# Fitting a minibinder to a Sphingobacterium LytTR-type domain

A patch that mixes arginines, tyrosines and aliphatic side chains poses a double problem. A binder must cover the nonpolar surface while accommodating the charges beside it, and any polar group it strips of water needs a new partner. Our target, an HTH LytTR-type domain-containing protein from Sphingobacterium, offers such a patch.

Target sequence: MLVDLNKIFLRMQIEMTALKEMIVTYEALQTKLEDERGGDLSDAIKLAPCLGVKYGYEDNYVALDGIAFIKSSAKKLLTLTSSKEYTHNYSLETLMKVLDHDQYYLMYRRYIVHRSIIKGYRALDNSILTIELKPSFEKQDDILVSRYRAADFKRWFDKK

Starting binder, 64 residues: SEKLWNKLYDLMRELAEKSPPVFAEVLSRLLKKYPNFDDMDDEEVGDFMSDLDVEFELERRRRQ

Predicted complex (target, then binder):
């Protein structure tokens, strides 16, 4: 029983390193597959890459497709299925390079939001959109979309 | 492009008329974030306009 603990720790370290490299490799692989056209992009999707995050002092891993909300300020990250608030150490720009743009939208360079947590939007008098989140996420900061980005956001959100 | 810069200046006038102190505060912060203001390309101008639009509204809400 004691013999296997060192293997488990080593394996966890290798997996953390591989996940960090996978984010970078996934980005490079996506660029290559887009250039080669007709490559098998479904295999990259099947890998379901994960993101290294923190919960308190603990290292955790969350599936990229399971992220609900990412905030640049305070480095907060929420998932679709857990009430835990994680912290992360990535720029939103880097994360958008690996996230599915059909499911995630970069709001104002402050937030990345999964499509499924958006209840709707409402236009203000100045044509800025205020974004309404579903009840389990409504405690987050006000999320706005500039009048100059509003049409793009509506196309993205309504294209289901 | 000259068209896009004119839109930026129109936005600045609109916001300055709406609230001079909020506009001054937000503009000051954005100019630090965009140190190449005079030489911005169209993508950067668009980003600046979007940031200005949202940051002005957020700062107004903060002061209410």

The binder's third helix lies against target Tyr108, Leu124, Ile128, Leu144 and the Ser146–Arg149 stretch, with target Arg109 and Arg110 alongside. Every structure here is computed, and every binding verdict is a prediction from the modeled interface, not a measurement.

Each candidate is compared with the parent sequence, the best design so far, and its mutations carry forward only if it ranks higher. Mutations are always in the binder; residues numbered above 64 belong to the target.

## Lys7→Leu/Met49→Phe/Asp53→Glu/Leu58→Arg

This combination is predicted to be strongly unfavorable for binding. In the parent, binder Asp53 pairs with target Arg147 and hydrogen-bonds to its backbone and to Ser146. Met49 rests on target Tyr148, Leu58 covers Tyr108 and Leu144, and Lys7 has no stable partner. The candidate has no reliable pose, so we can only infer that lengthening the acid or charging a nonpolar contact spoils the fit.

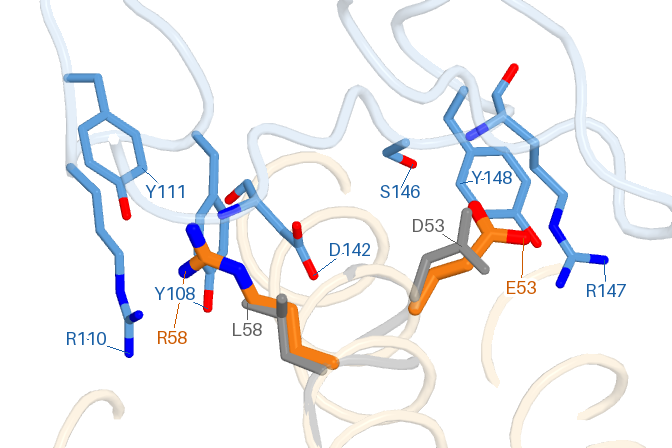
Asp53→Glu/Leu58→Arg overlaid on the parent pose, with old side chains gray, new ones orange, and target residues including Tyr108 and Arg147 blue. In every panel, a dashed line is a polar contact in that particular model; the text follows the consensus of the predictions, so the two can differ.

## Tyr34→His/Glu55→Gln

This pair is probably indistinguishable from the parent in predicted binding. The binder's loop loses a faint contact with target Arg109. In helix 3, Gln55 gives up the glutamate's hydrogen bond to Tyr108 and salt bridge to Arg110, which suggests these are dispensable here. Binder Ser50 takes over the Ser146 hydrogen bond from Asp53. The parent stays.

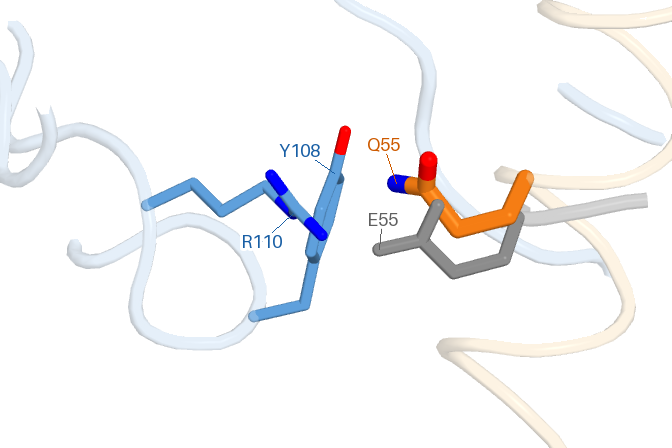
Glu55→Gln beside target Tyr108 and Arg110.

## Glu43→Lys/Ser50→Asp

These helix 3 mutations give a predicted improvement and become part of the parent. Lys43 forms a salt bridge with target Glu93, where the glutamate had no lasting contact. Ser50 only brushed the target, whereas Asp50 pairs with Arg149 and hydrogen-bonds to Ser146 in place of Asp53. Both supply complementary charge, so either may contribute.

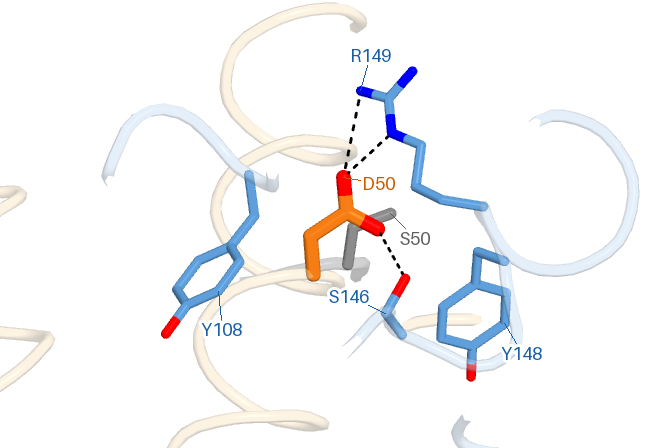
Ser50→Asp near target Ser146 and Arg149.

## Leu11→Ile/Asp53→Thr/Glu57→Ala/Arg61→Met

Our model suggests that this set severely hinders recognition of the target. It alters the binder's Leu11 contact with Tyr148 and removes the charges that pair Asp53 with Arg147 and Arg61 with Asp142. Alanine is also too short to replace Glu57, which spans target Leu124, Ile128 and Leu144 and hydrogen-bonds to Asn126. No dependable pose emerges to separate these effects.

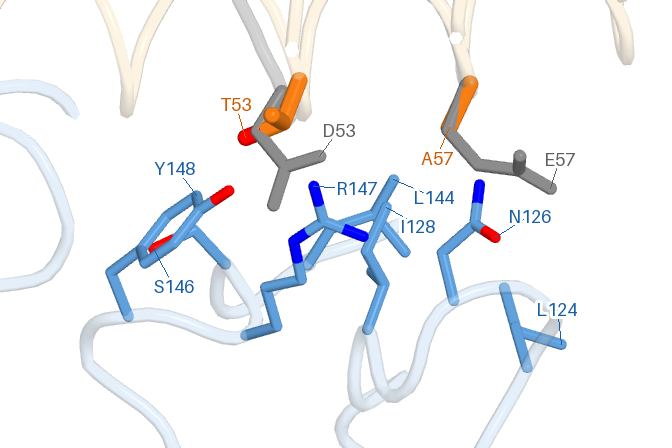
Asp53→Thr/Glu57→Ala near target Leu124, Asn126, Ile128 and Arg147.

## Leu11→Phe/Asp53→Ser

The binder with these mutations is expected to bind far less avidly than the parent. Phenylalanine adds bulk where helix 1 meets target Tyr148, while serine can hydrogen-bond but cannot offset the charge of Arg147. Either could explain why the complex is no longer modeled with confidence.

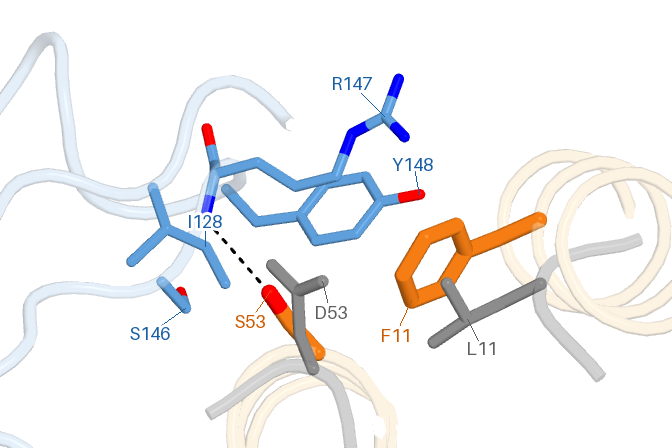
Leu11→Phe/Asp53→Ser beside target Arg147 and Tyr148.

## Leu11→Val/Asp47→Tyr/Asp53→Glu/Arg61→Gln

This set is computed to be highly unfavorable, leaving the binder's placement uncertain. It shortens the side chain facing target Tyr148 and removes the charges paired with Arg109 (Asp47) and Asp142 (Arg61). Glu53 retains its charge, but an extra methylene may carry the carboxylate past the Arg147 backbone.

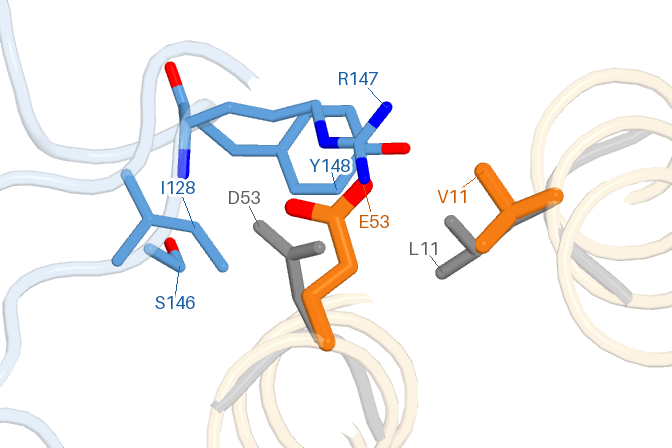
Leu11→Val/Asp53→Glu superimposed on the parent pose near target Ser146, Arg147 and Tyr148.

## Lys33→Glu/Asp51→Glu

This candidate is predicted to bind more tightly and becomes the parent. Lys33, in helix 2, held a positive charge near target Arg109; Glu33 instead pairs with Arg110. Asp51 already paired with Arg109, but the longer Glu51 also reaches Arg110 and lies against Tyr108. Relieved repulsion and added reach plausibly both help.

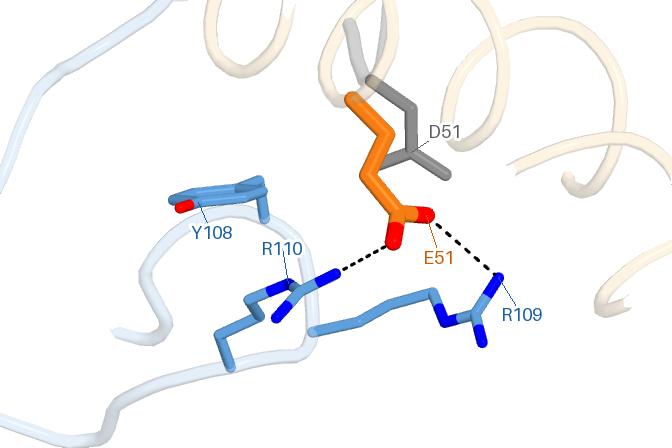
Asp51→Glu with target Tyr108, Arg109 and Arg110.

## Glu2→Arg/Lys7→Glu/Ser28→Gly/Met49→Arg

Together these yield a predicted improvement, and all four carry forward. Binder Glu7 gains a contact with target Tyr148 that lysine lacked. Arg49 keeps methionine's packing on that ring, although it brings like charge near Arg149. Binder Asp47 also loses an unfavorable approach to Glu93. Positions 2 and 28 stay clear of the target, and no single mutation can be credited.

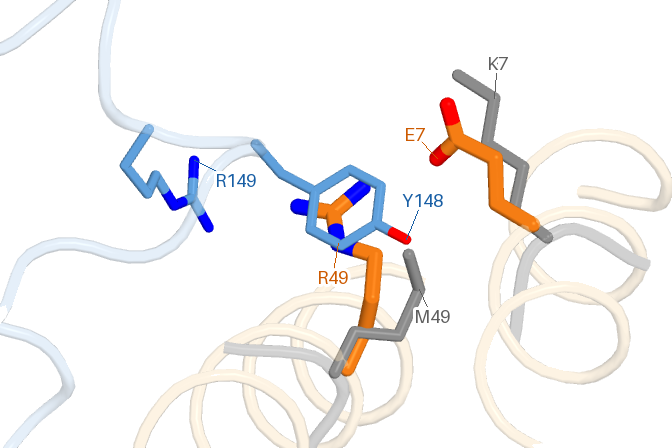
Lys7→Glu/Met49→Arg near target Tyr148 and Arg149.

## Asp50→Trp/Glu51→Leu/Glu55→Tyr/Glu57→Val

Our model suggests that this set greatly impairs recognition, and it finds no convincing pose. Helix 3 loses the acids that paired with target Arg149, Arg109 and Arg110, along with the one bonded to Asn126. Larger or greasier side chains apparently cannot compensate for that polar network.

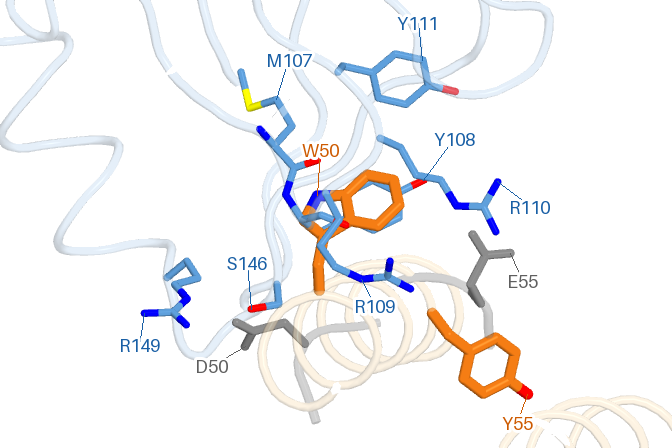
Asp50→Trp/Glu55→Tyr placed on the parent pose near target Tyr108, Arg110 and Arg149.

## Arg49→Val/Glu55→Phe

This binder is expected to hold the target much more weakly, with no well-defined pose. Valine has less reach toward target Tyr148, and phenylalanine cannot replace the glutamate's bonds to Tyr108 and Arg110. Since Gln55 was tolerated earlier, ring bulk or the change at position 49 is a likelier cause than lost charge alone.

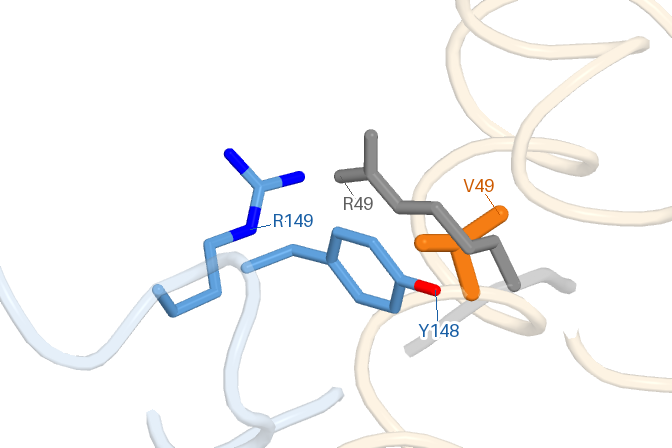
Arg49→Val overlaid on the parent pose beside target Tyr148 and Arg149.

## Asp53→Ala/Glu57→Leu

This pair is predicted to be very unfavorable. Ala53 only grazes the target and loses both the salt bridge and the backbone hydrogen bond to Arg147. Leu57 still covers target Leu124 and Ile128 but gives up Leu144 and Asn126. Binder Tyr34 and Lys43 gain packing elsewhere, which apparently cannot make up for the lost polar anchors.

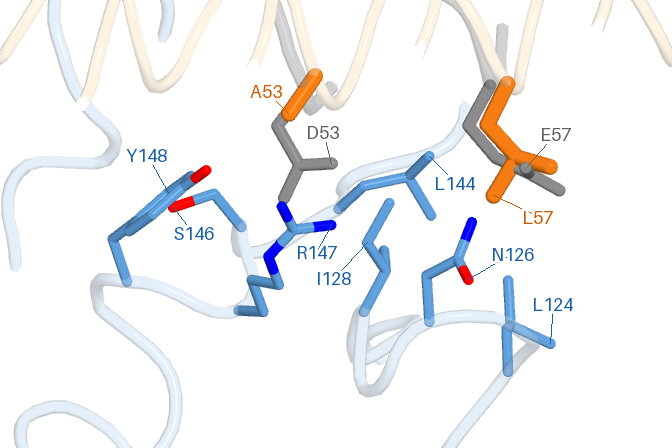
Asp53→Ala/Glu57→Leu among target Leu124, Asn126, Ile128 and Arg147.

## Glu7→Leu/Arg49→Tyr

Predicted binding for this pair is looser than the parent's. Tyr49 removes the like charge near target Arg149 and lies against Arg147 and Tyr148. However, binder Leu7 scarcely reaches Tyr148, and Asp53 loses that contact while Leu4 gains it. The rearranged packing around this ring may be less effective.

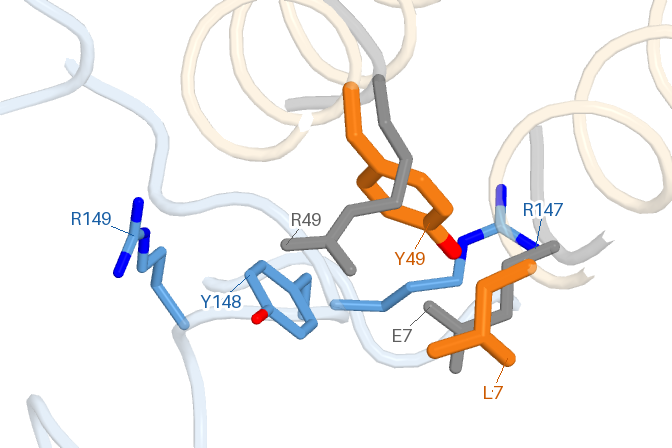
Glu7→Leu/Arg49→Tyr around target Arg147, Tyr148 and Arg149.

## Glu7→Trp/Lys18→His/Tyr34→Glu/Asp53→Glu

The prediction here is a steep regression, without a trustworthy pose. Tryptophan adds bulk by target Tyr148, histidine replaces a slight contact with Asn126, and the binder's loop loses a tyrosine now hydrogen-bonded to Arg109. Glu53 recurs in a third failed background, which casts suspicion on it without isolating it.

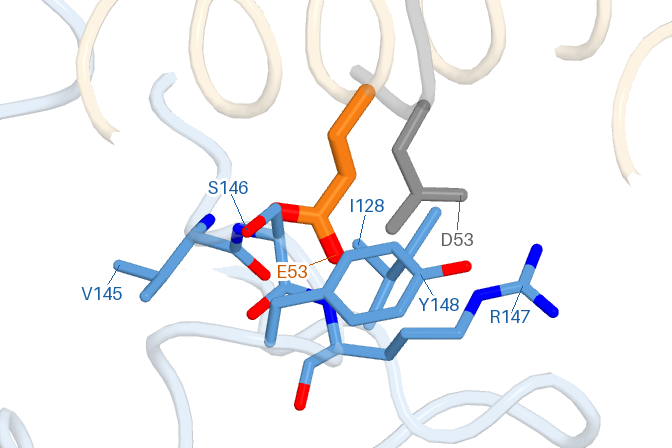
Asp53→Glu superimposed on the parent pose near target Ile128, Ser146 and Arg147.

## Glu7→Arg/Glu14→Lys/Asp47→Gln/Asp53→His

Our model suggests that these mutations sharply hinder recognition. Binder Glu14 and Asp53 both pair with target Arg147 in the parent; this set removes both acids and makes one position positive. Arg7 and Gln47 withdraw further negative charge near Tyr148 and Arg109. Electrostatic mismatch is plausible, though the pose is too uncertain to confirm it.

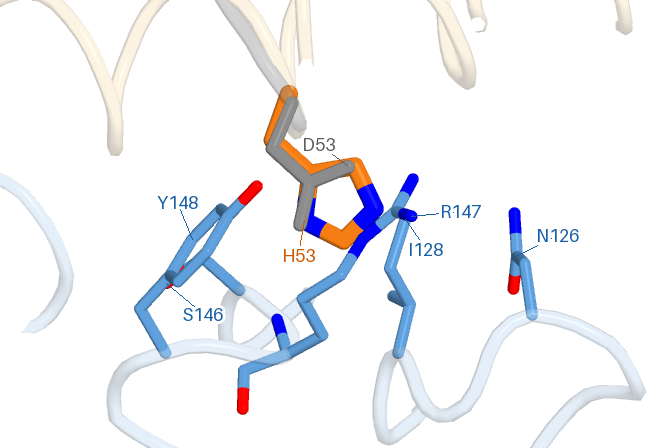
Asp53→His placed on the parent pose beside target Ser146, Arg147 and Tyr148.

## Arg13→Lys/Arg49→Tyr/Asp50→Glu/Val54→Ile

This binder is expected to bind far less avidly. Position 13 stays off the interface, and Tyr49 again meets target Arg147 and Tyr148. Glu50 keeps the Arg149 salt bridge but loses the Ser146 hydrogen bond, while Ile54 loses Tyr108. Binder Glu33 and Glu51 also separate from Arg109 and Arg110, respectively. Even conservative enlargement may disturb how helix 3 sits.

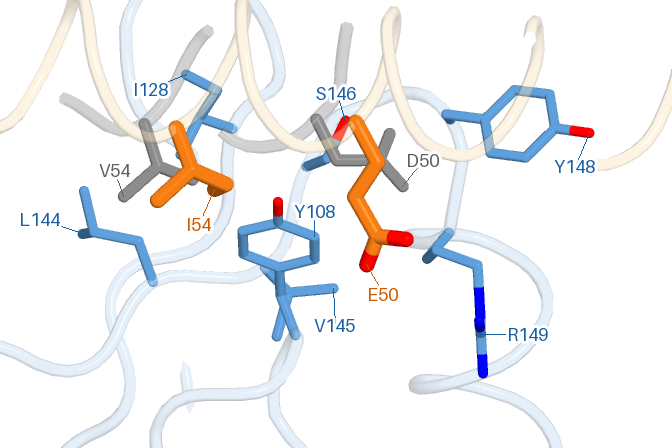
Asp50→Glu/Val54→Ile near target Tyr108, Leu144, Ser146 and Arg149.

## Lys43→Leu/Leu58→Ala

This pair is computed to be strongly unfavorable. Binder Lys43 now only skims target Glu93, so leucine removes little there. Ala58 retains just a trace of leucine's contact with Leu144. Lost nonpolar burial is the likelier cause, and a new salt bridge from binder Asp47 to Arg149 does not rescue the candidate.

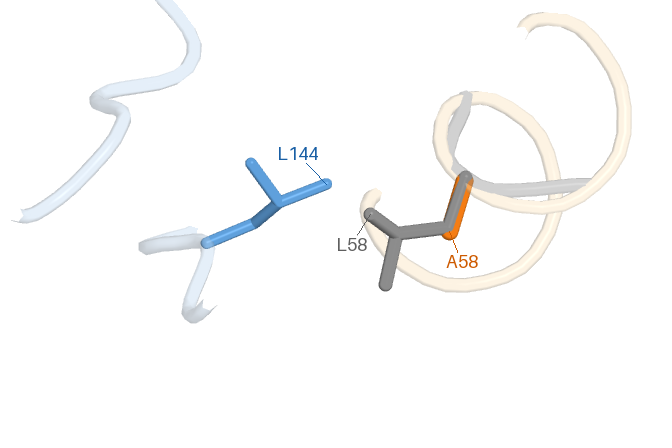
Leu58→Ala beside target Leu144, with the parent binder overlaid on the new pose.

## Lys18→Glu/Glu33→Leu/Val54→Tyr/Leu58→Met

Predicted binding for this set is much looser than the parent's. Binder Glu18 loses a marginal contact with Asn126, and Leu33 forfeits the Arg109 salt bridge. Met58 still meets target Leu144. Tyr54 reaches Arg110 and Leu144 but abandons valine's contacts with Tyr108, Val145 and Ser146, suggesting that the ring is too large for that space.

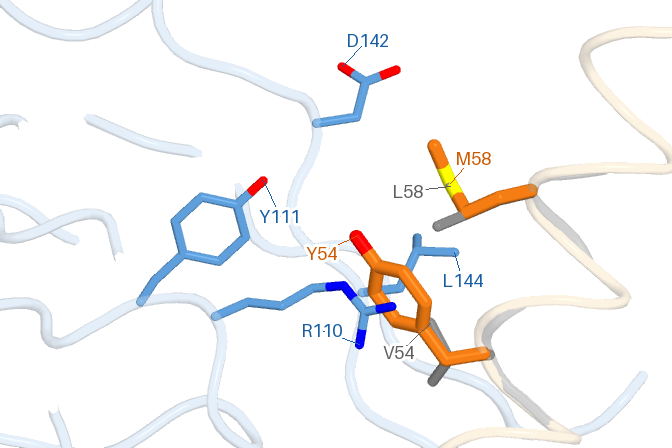
Val54→Tyr/Leu58→Met near target Arg110 and Leu144, with the parent binder superimposed on the new pose.

## Val54→Glu/Glu55→Arg

These mutations produce a large predicted regression and shift the pose. Glu54 keeps valine's neighbors and adds a hydrogen bond to the target Ser146 backbone, but burying a charge there is probably costly. Arg55 turns attraction to Arg110 into repulsion. New contacts, including binder Leu27 against target Met12, do not compensate.

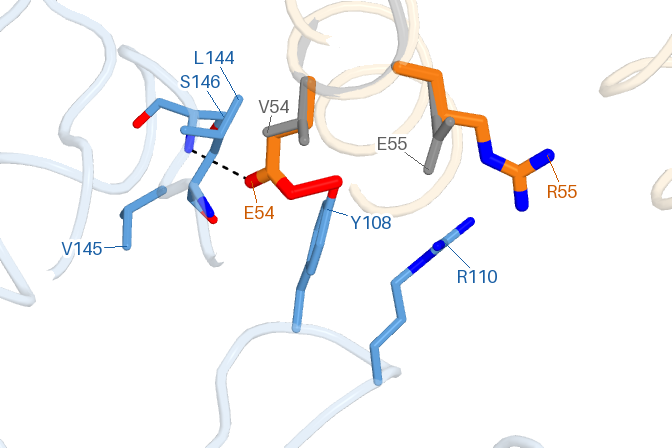
Val54→Glu/Glu55→Arg near target Tyr108, Arg110 and Ser146, with the parent binder placed on the new pose.

## Glu14→Ala/Arg49→Leu

Our model suggests that this pair hinders recognition. Leu49 preserves packing on target Tyr148 and removes the like charge near Arg149, but Ala14 loses the salt bridge to Arg147. That loss is the more visible cost, although leucine may also suit position 49 less well.

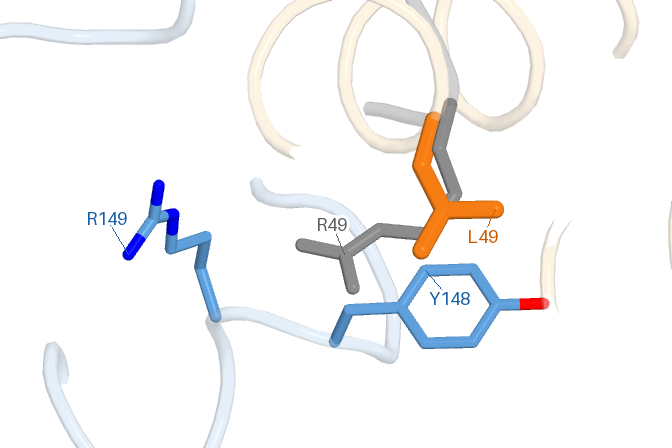
Arg49→Leu beside target Tyr148 and Arg149.

## What the target wants from a binder

The best design carries Glu2→Arg/Lys7→Glu/Ser28→Gly/Lys33→Glu/Glu43→Lys/Met49→Arg/Ser50→Asp/Asp51→Glu. It is predicted to bind far better than the starting sequence, with a confidently modeled interface.

Final binder: SRKLWNELYDLMRELAEKSPPVFAEVLGRLLKEYPNFDDMDDKEVGDFRDELDVEFELERRRRQ

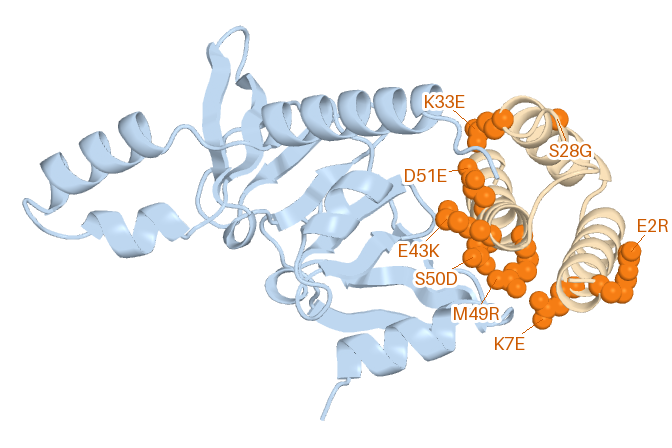
The final complex, with the target pale blue, the binder pale orange and side chains that differ from the start as orange spheres.

The predictions favor a small nonpolar core ringed by well-placed acids, mostly on helix 3. Binder Val54 fits among target Tyr108, Leu144, Val145 and Ser146, while Leu58 covers Leu144. Short aspartates at binder positions 50 and 53 engage Arg149, Ser146 and Arg147, with Glu14 also pairing with Arg147. Longer glutamates at 33 and 51 serve the Arg109–Arg110 patch, and Glu57 combines nonpolar packing with a hydrogen bond to Asn126. Binder Glu7, Leu11 and Arg49 surround Tyr148, and Arg61 meets Asp142.

The predictions argue against replacing Asp53, enlarging or charging Val54, trimming Leu58, or putting a ring or positive charge at position 55, where glutamine appears tolerable. Because the mutations came in groups, these preferences are inferences. Overall, they favor matching each side chain's charge and length to its target partner over simply adding hydrophobic bulk.